# Designing a minibinder against a CSD domain-containing protein

The target is a CSD domain-containing protein from Alphaproteobacteria.

Target sequence: MINGKIKWFNPTKGYGFIAVEGRGDVFLHVSALEKANISQLDVDQEITFDIGENRGKETAINVQTIPPTEPAGSTIDPKVLGNS

Starting binder: SERMAVLLMVQVLKEGVQDALEAGSYRAARALKRATRKFERFVRRNPNATSLQAEREFLRIARREARGLSKNDKNMVLRVGAHKIDALLDELNQ

Predicted starting complex, target first:
Amino acid sequence: MINGKIKWFNPTKGYGFIAVEGRGDVFLHVSALEKANISQLDVDQEITFDIGENRGKETAINVQTIPPTEPAGSTIDPKVLGNS
Amino acid sequence: SERMAVLLMVQVLKEGVQDALEAGSYRAARALKRATRKFERFVRRNPNATSLQAEREFLRIARREARGLSKNDKNMVLRVGAHKIDALLDELNQ
């Protein structure tokens, strides 16, 4: 998985770009957010993802926000649900 | 039809220029605008071009107009343009 920050995303237009240090910007389509049940993104939101392809063009897939958008905010473990 | 699809490509590419402007990507927006104007001229002069031929020609024009831009701005010109065309063709294929 690759770490990046949302450079910009327009929910009305359904696309944007993720800034990735050392690699350059990666295209982000709204379908990747829908598959991940992500409904809100802010500029500079930290995000993890894989590089996939659609029609021979690179795109973000398997997108996940940091921190995750749902469970209670256990510190650095995004998968912790409920505190011990 | 093929001809209608190609004519609509010019329209959706103009929308792509506006998207880049709204995102604050002014150099990419300006290059995309130049590419779109040259592409519109190609479309008017080539009434028998297929949608595949037109898309290939747009990308060729866009690469030329993006010369001298940063890597990210070149990528934005090409990916915004390609996205608008792909979205159009997907919509028309339904």

All structures and binding outcomes here are computational predictions, and none has been measured.

## Helix 4 and the target's aromatic strands

With the starting binder as the reference, what happens with Glu22Thr in helix 1 and His83Met and Asp86Trp in helix 4?

Result: The mutant underperforms by a wide margin in silico and cannot be placed reliably on the target. In the reference, His83 rests against target Tyr15 and Phe27, while Asp86 forms salt bridges with target Arg55 and Lys57. Losing that ring and that charge together may be the cost.

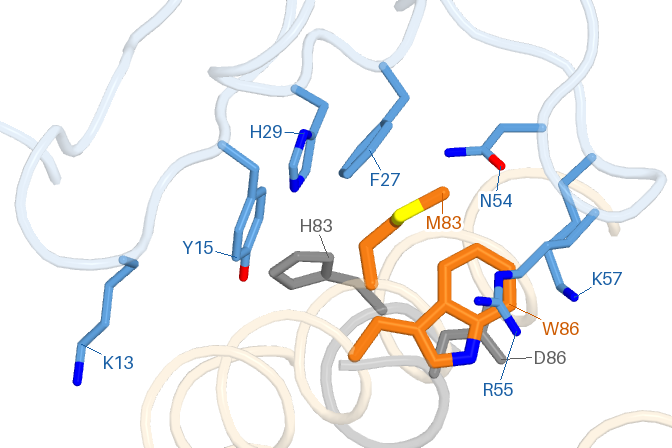
Asp86Trp and His83Met near target Tyr15, Phe27 and Arg55, with old side chains gray, new ones orange and target residues blue. Dashes in these pictures mark polar contacts in a single prediction; the description keeps to bonds found in a majority of the models.

How do Asn75Arg, Arg79Ile and Lys84Arg, all in helix 4, fare?

Result: They greatly underperform, leaving the binding mode uncertain. Binder Arg79 lies against target Phe17, Phe27 and Lys57 and hydrogen-bonds to the backbone of target Glu58. Isoleucine offers a greasy surface but lacks arginine's reach and polar tip.

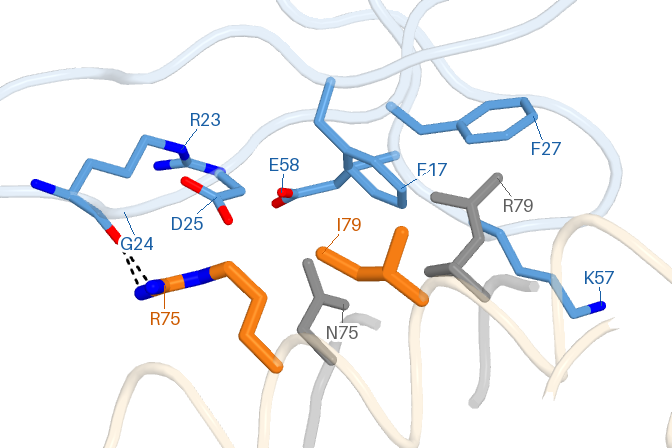
Arg79Ile and Asn75Arg beside target Phe17, Asp25 and Phe27.

What about Glu22Asp, Arg79Gln and Ala82Ser?

Result: This mutant heavily underperforms, and no trustworthy complex emerges. Glutamine is polar but shorter than arginine, so it may not reach target Glu58. Serine also alters the spot where binder Ala82 meets target Lys57.

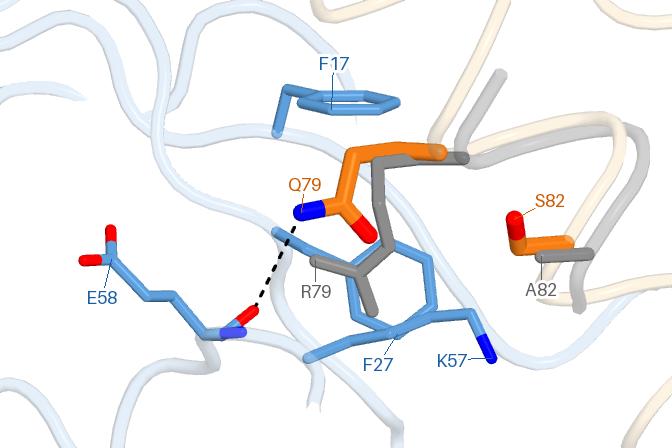
Arg79Gln and Ala82Ser with target Phe17, Phe27, Lys57 and Glu58.

How does Glu22Asp do alongside Ala23Gly and Arg79Thr?

Result: The combination underperforms in silico. Binder Thr79 still touches target Phe17 and Phe27 but loses Lys57 and the Glu58 hydrogen bond, suggesting that arginine's length matters. In helix 1, Gly23 only grazes target Trp8, where alanine sat snugly, and Asp22 remains marginal to target Asn10. Binder Lys84 gains contact with target Tyr15.

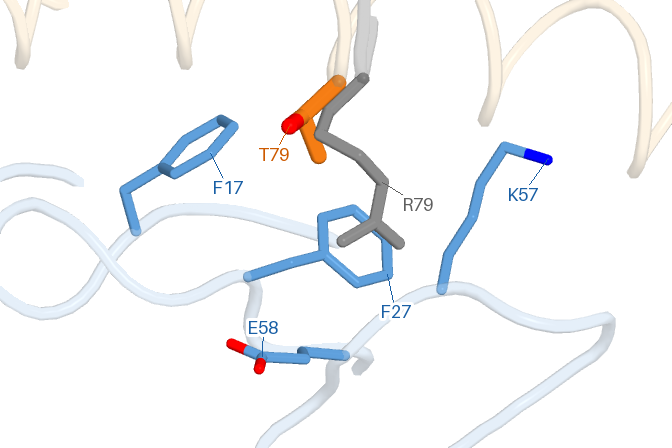
Arg79Thr among target Phe17, Phe27, Lys57 and Glu58.

What follows from Asn72Leu, Arg79Pro and Asp90Gly along helix 4?

Result: The mutant underperforms severely, with no dependable placement. Proline and glycine both tend to destabilize helices. The changes also remove the side chains of Asn72, which hydrogen-bonds to the backbone of target Asp25, and Asp90, which pairs with target Arg55.

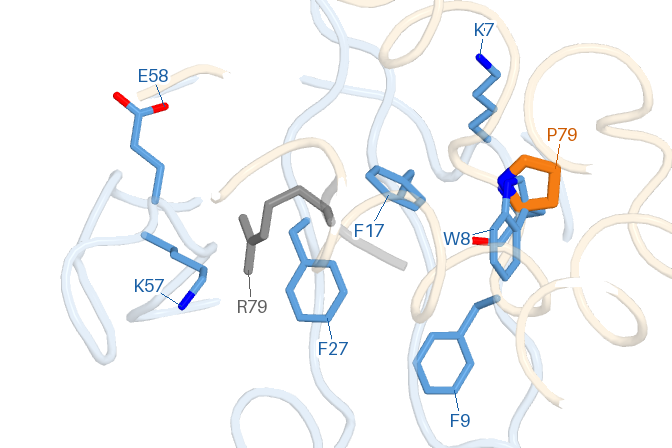
Arg79Pro laid onto the reference pose, near target Phe17 and Phe27.

## The helix 4 positions facing target Asp25, Phe27 and Arg55

How does the start of helix 4 respond to Asn72Met, Asn75Glu and Met76Gln?

Result: These changes greatly underperform, and the docking is unresolved. Both binder asparagines hydrogen-bond to the backbone of target Asp25, whose charge might repel an incoming glutamate. Binder Met76 covers target Trp8 and Phe17, rings that probably suit polar glutamine less well.

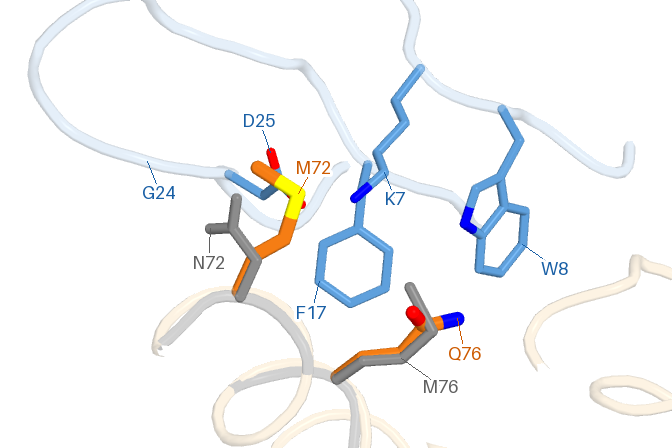
Asn72Met and Met76Gln overlaid on the reference pose, with target Trp8, Phe17 and Asp25.

What do Asn72Lys, Arg79Ile and Asp86Leu do together?

Result: The reference far outperforms this mutant, which finds no convincing fit. The hydrocarbon side chains at binder positions 79 and 86 cannot reproduce the hydrogen bond to target Glu58 or the salt bridges to target Arg55 and Lys57.

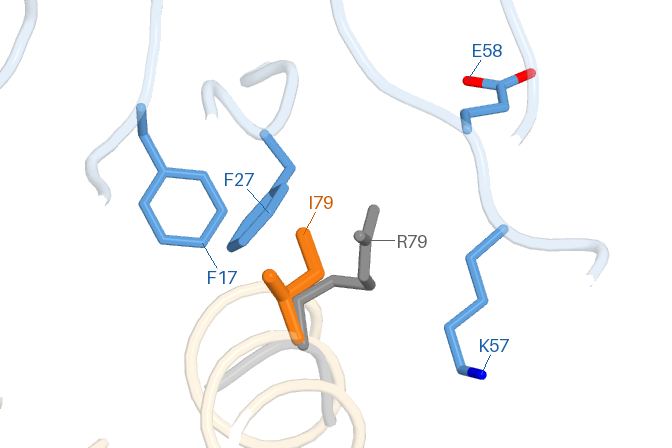
Arg79Ile laid onto the reference pose, beside target Phe27, Lys57 and Glu58.

What comes of Glu22Asp, the loop change Pro47Lys, and His83Phe?

Result: The mutant underperforms in silico. Binder Phe83 keeps target Tyr15 and Phe27 and adds His29, but binder Asp86 no longer nestles against target Arg55. Neither Asp22 nor Lys47 holds steady contact with the target. The contacts do not clearly explain the decline.

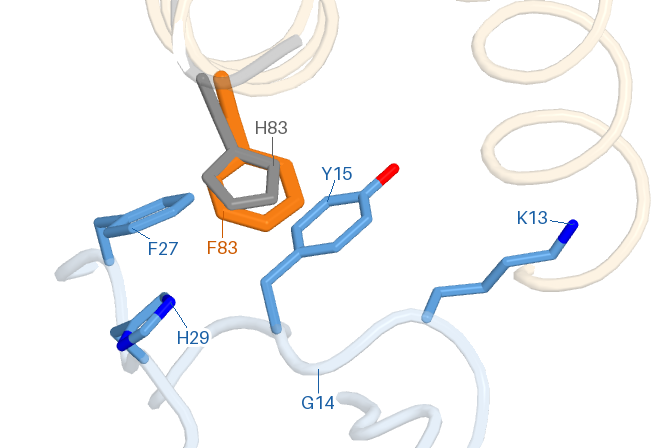
His83Phe with target Tyr15, Phe27 and His29.

How do Ala23Gly, Val80Pro and Asp86Gly compare with the reference?

Result: They underperform sharply and yield no credible complex. Binder Val80 sits on target Tyr15 and Phe17, so proline may distort the helix at the heart of the interface. Glycine at 86 also gives up aspartate's salt bridges.

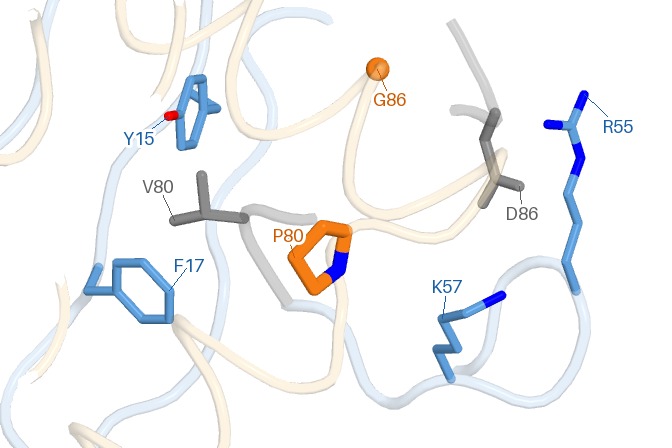
Asp86Gly and Val80Pro overlaid on the reference pose, near target Tyr15, Phe17, Arg55 and Lys57.

What if His83Phe accompanies Asn75Arg and Arg79Ile?

Result: This set greatly underperforms, and its position on the target is uncertain. Phe83 has already proved compatible with a modelled complex, so suspicion falls on the other two changes, which also appear together in an earlier poor mutant.

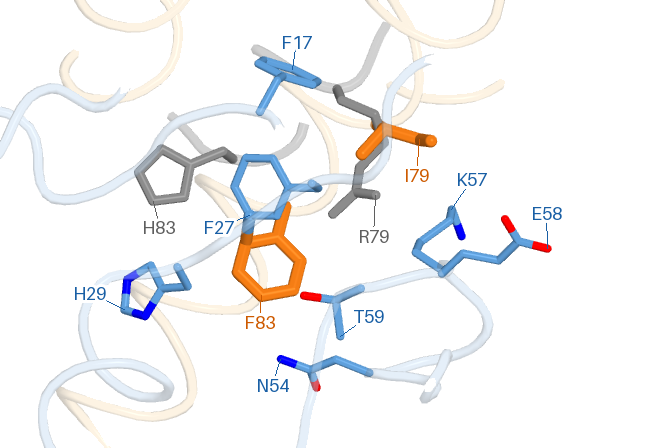
His83Phe and Arg79Ile near target Phe17, Phe27 and His29.

## Helix 1 and helix 4 around target Trp8 and Tyr15

What is the effect of Asp19Leu, Asn72Lys and His83Tyr?

Result: The mutant underperforms by a large margin, without a reliable binding mode. Asp19 in helix 1 forms a salt bridge with target Lys13 and a hydrogen bond with target Tyr15. Leucine's side chain can make neither, though the other changes may share the blame.

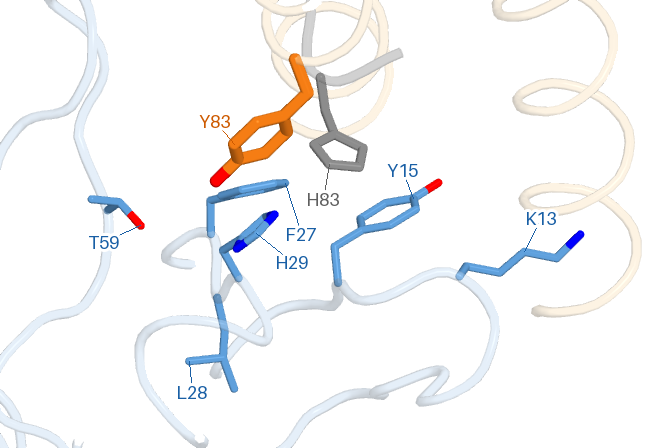
His83Tyr laid onto the reference pose, with target Tyr15, Phe27 and His29.

How about Glu22Asp, Ala23Leu and Asn72Phe?

Result: These changes strongly underperform, and the prediction settles on no clear arrangement. Binder Ala23 fits against target Trp8, and binder Asn72 against target Asp25. Larger hydrophobic groups may crowd those sites.

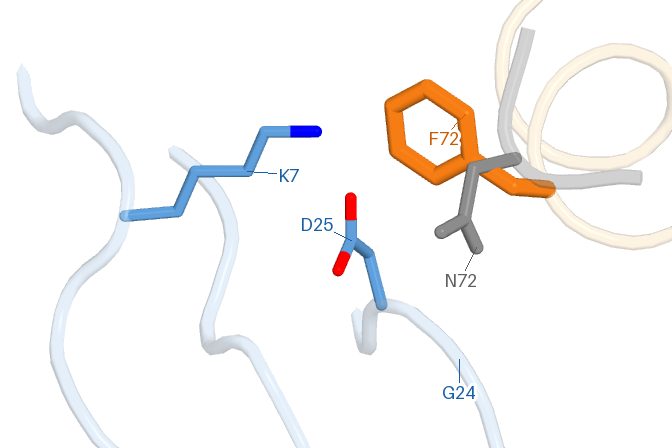
Asn72Phe beside target Lys7, Gly24 and Asp25.

Where do Glu2Gln, Arg79Gln and Lys84His leave the binder?

Result: It underperforms heavily in silico and cannot be docked with confidence. In the reference, Glu2 in helix 1 has no lasting target contact and Lys84 only brushes target Tyr15, making the loss of Arg79 the likeliest cause.

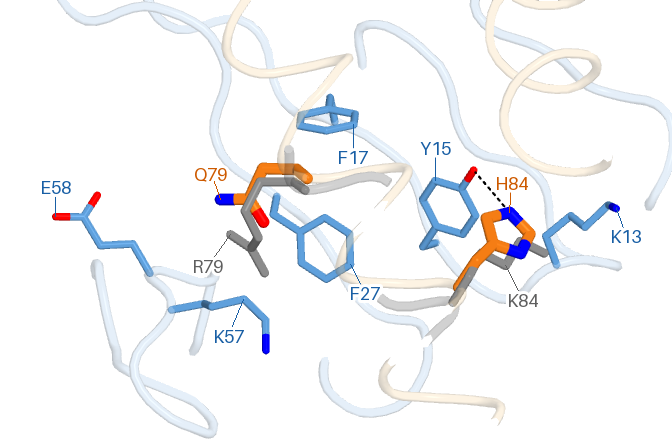
Arg79Gln and Lys84His with target Tyr15, Phe17 and Glu58.

What happens with Ala23Tyr, Asn75Lys and Met76Lys?

Result: The reference far outperforms this mutant, whose complex is poorly defined. Tyrosine adds bulk beside target Trp8, and lysine at binder position 76 puts a charge where methionine meets aromatic rings. Either could disturb the fit.

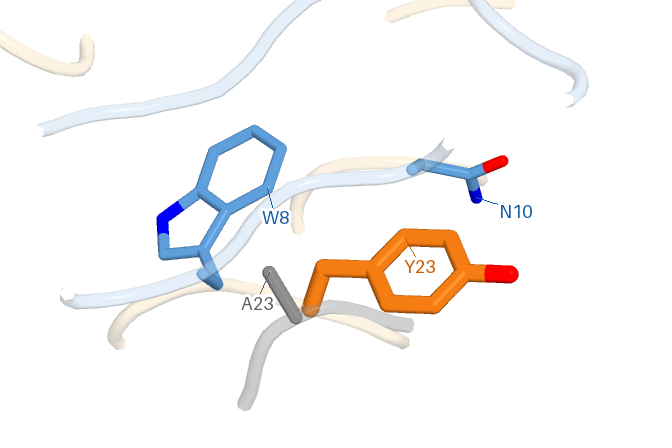
Ala23Tyr overlaid on the reference pose, near target Trp8 and Asn10.

## The flanks at target Trp8 and Arg55

How does the loop change Ser25Glu fare with His83Phe and Asp86Phe?

Result: The mutant greatly outperforms in silico and becomes the reference, carrying all three changes forward. Where serine only skimmed target Trp8, binder Glu25 leans on that ring, hydrogen-bonds to it and forms a salt bridge with target Lys7, despite the like charge of target Asp25 nearby. Binder Phe83 adds target His29 to its partners. Binder Phe86 gives up aspartate's polar bonds but lies against target Arg55, as aromatic rings often do with arginine. Binder Ala82 loses target Lys57, and binder Asp90 loses its bridge to Arg55.

Phe83 makes the same contacts in an earlier mutant that underperforms, so Glu25 or Phe86 probably contributes, although no change is isolated.

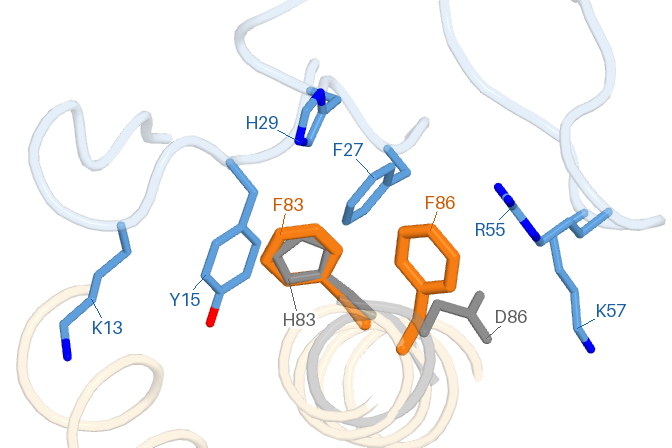
His83Phe and Asp86Phe among target Tyr15, Phe27, His29 and Arg55.

What do Ala23Glu, Phe83His and Lys84Thr do to this reference?

Result: The mutant underperforms severely, with no reliable placement. Restoring histidine may forfeit the contact with target His29, and threonine may not reach target Tyr15, against which binder Lys84 now rests. Glu23 also brings a charge next to target Trp8.

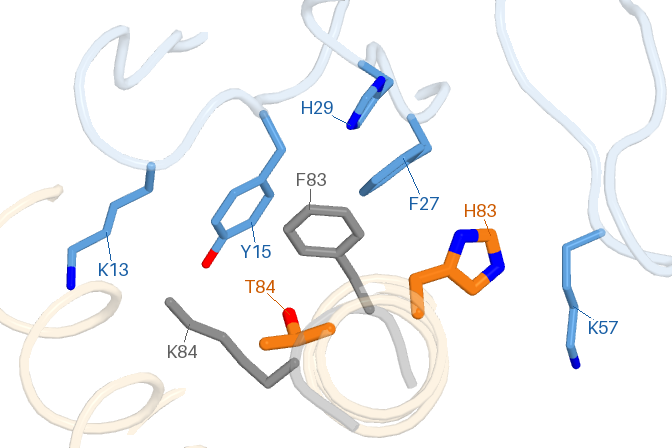
Phe83His and Lys84Thr laid onto the reference pose, near target Tyr15, Phe27 and His29.

What about Ala23Gly, Ser51Tyr in helix 3, and Ala82Asp?

Result: The mutant outperforms the reference in silico, and all three changes are kept. Binder Asp82 forms a salt bridge with target Arg55, where alanine had no steady partner. This plausibly replaces the charge pairing lost from binder positions 86 and 90, though it is not tested alone. Gly23 loosens contact with target Trp8, position 51 has no steady target contact before or after, and binder Met76 gains contact with target Asp25.

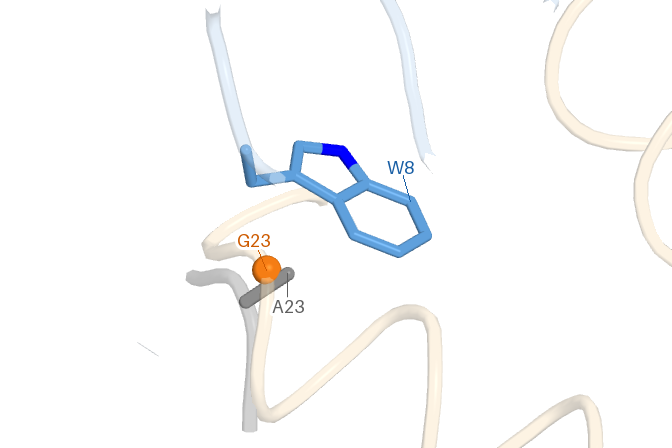
Ala23Gly beside target Trp8.

## The whole interface

The best design combines Ala23Gly, Ser25Glu, Ser51Tyr, Ala82Asp, His83Phe and Asp86Phe. It far outperforms the starting binder in silico, and its interface is predicted with confidence.

Final binder: SERMAVLLMVQVLKEGVQDALEGGEYRAARALKRATRKFERFVRRNPNATYLQAEREFLRIARREARGLSKNDKNMVLRVGDFKIFALLDELNQ

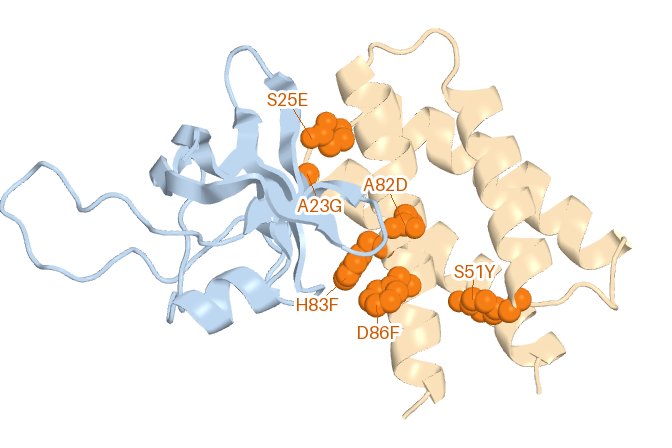
The final complex, with the target pale blue, the binder pale orange and side chains that differ from the start as orange spheres.

The predictions favor an intact helix 4 covering the target's aromatic patch of Tyr15, Phe17 and Phe27. Binder Met76, Val80 and Phe83 supply the hydrophobic surface, while Arg79 combines a long side chain with a hydrogen bond to the backbone of target Glu58. Target Arg55 is met by both an acid and a ring, binder Asp82 and Phe86.

Around that core, they favor polar partners. Binder Glu15 pairs with target Lys13, and binder Glu25 engages target Lys7 and Trp8. Binder Asp19 and Asn72 hydrogen-bond to target Tyr15 and Asp25, respectively.

Because the changes come in groups, lessons about single positions remain inferences. With that caution, the predictions argue against replacing Arg79 or the asparagines at 72 and 75, putting proline in helix 4, making binder position 76 polar, or adding bulk at binder position 23.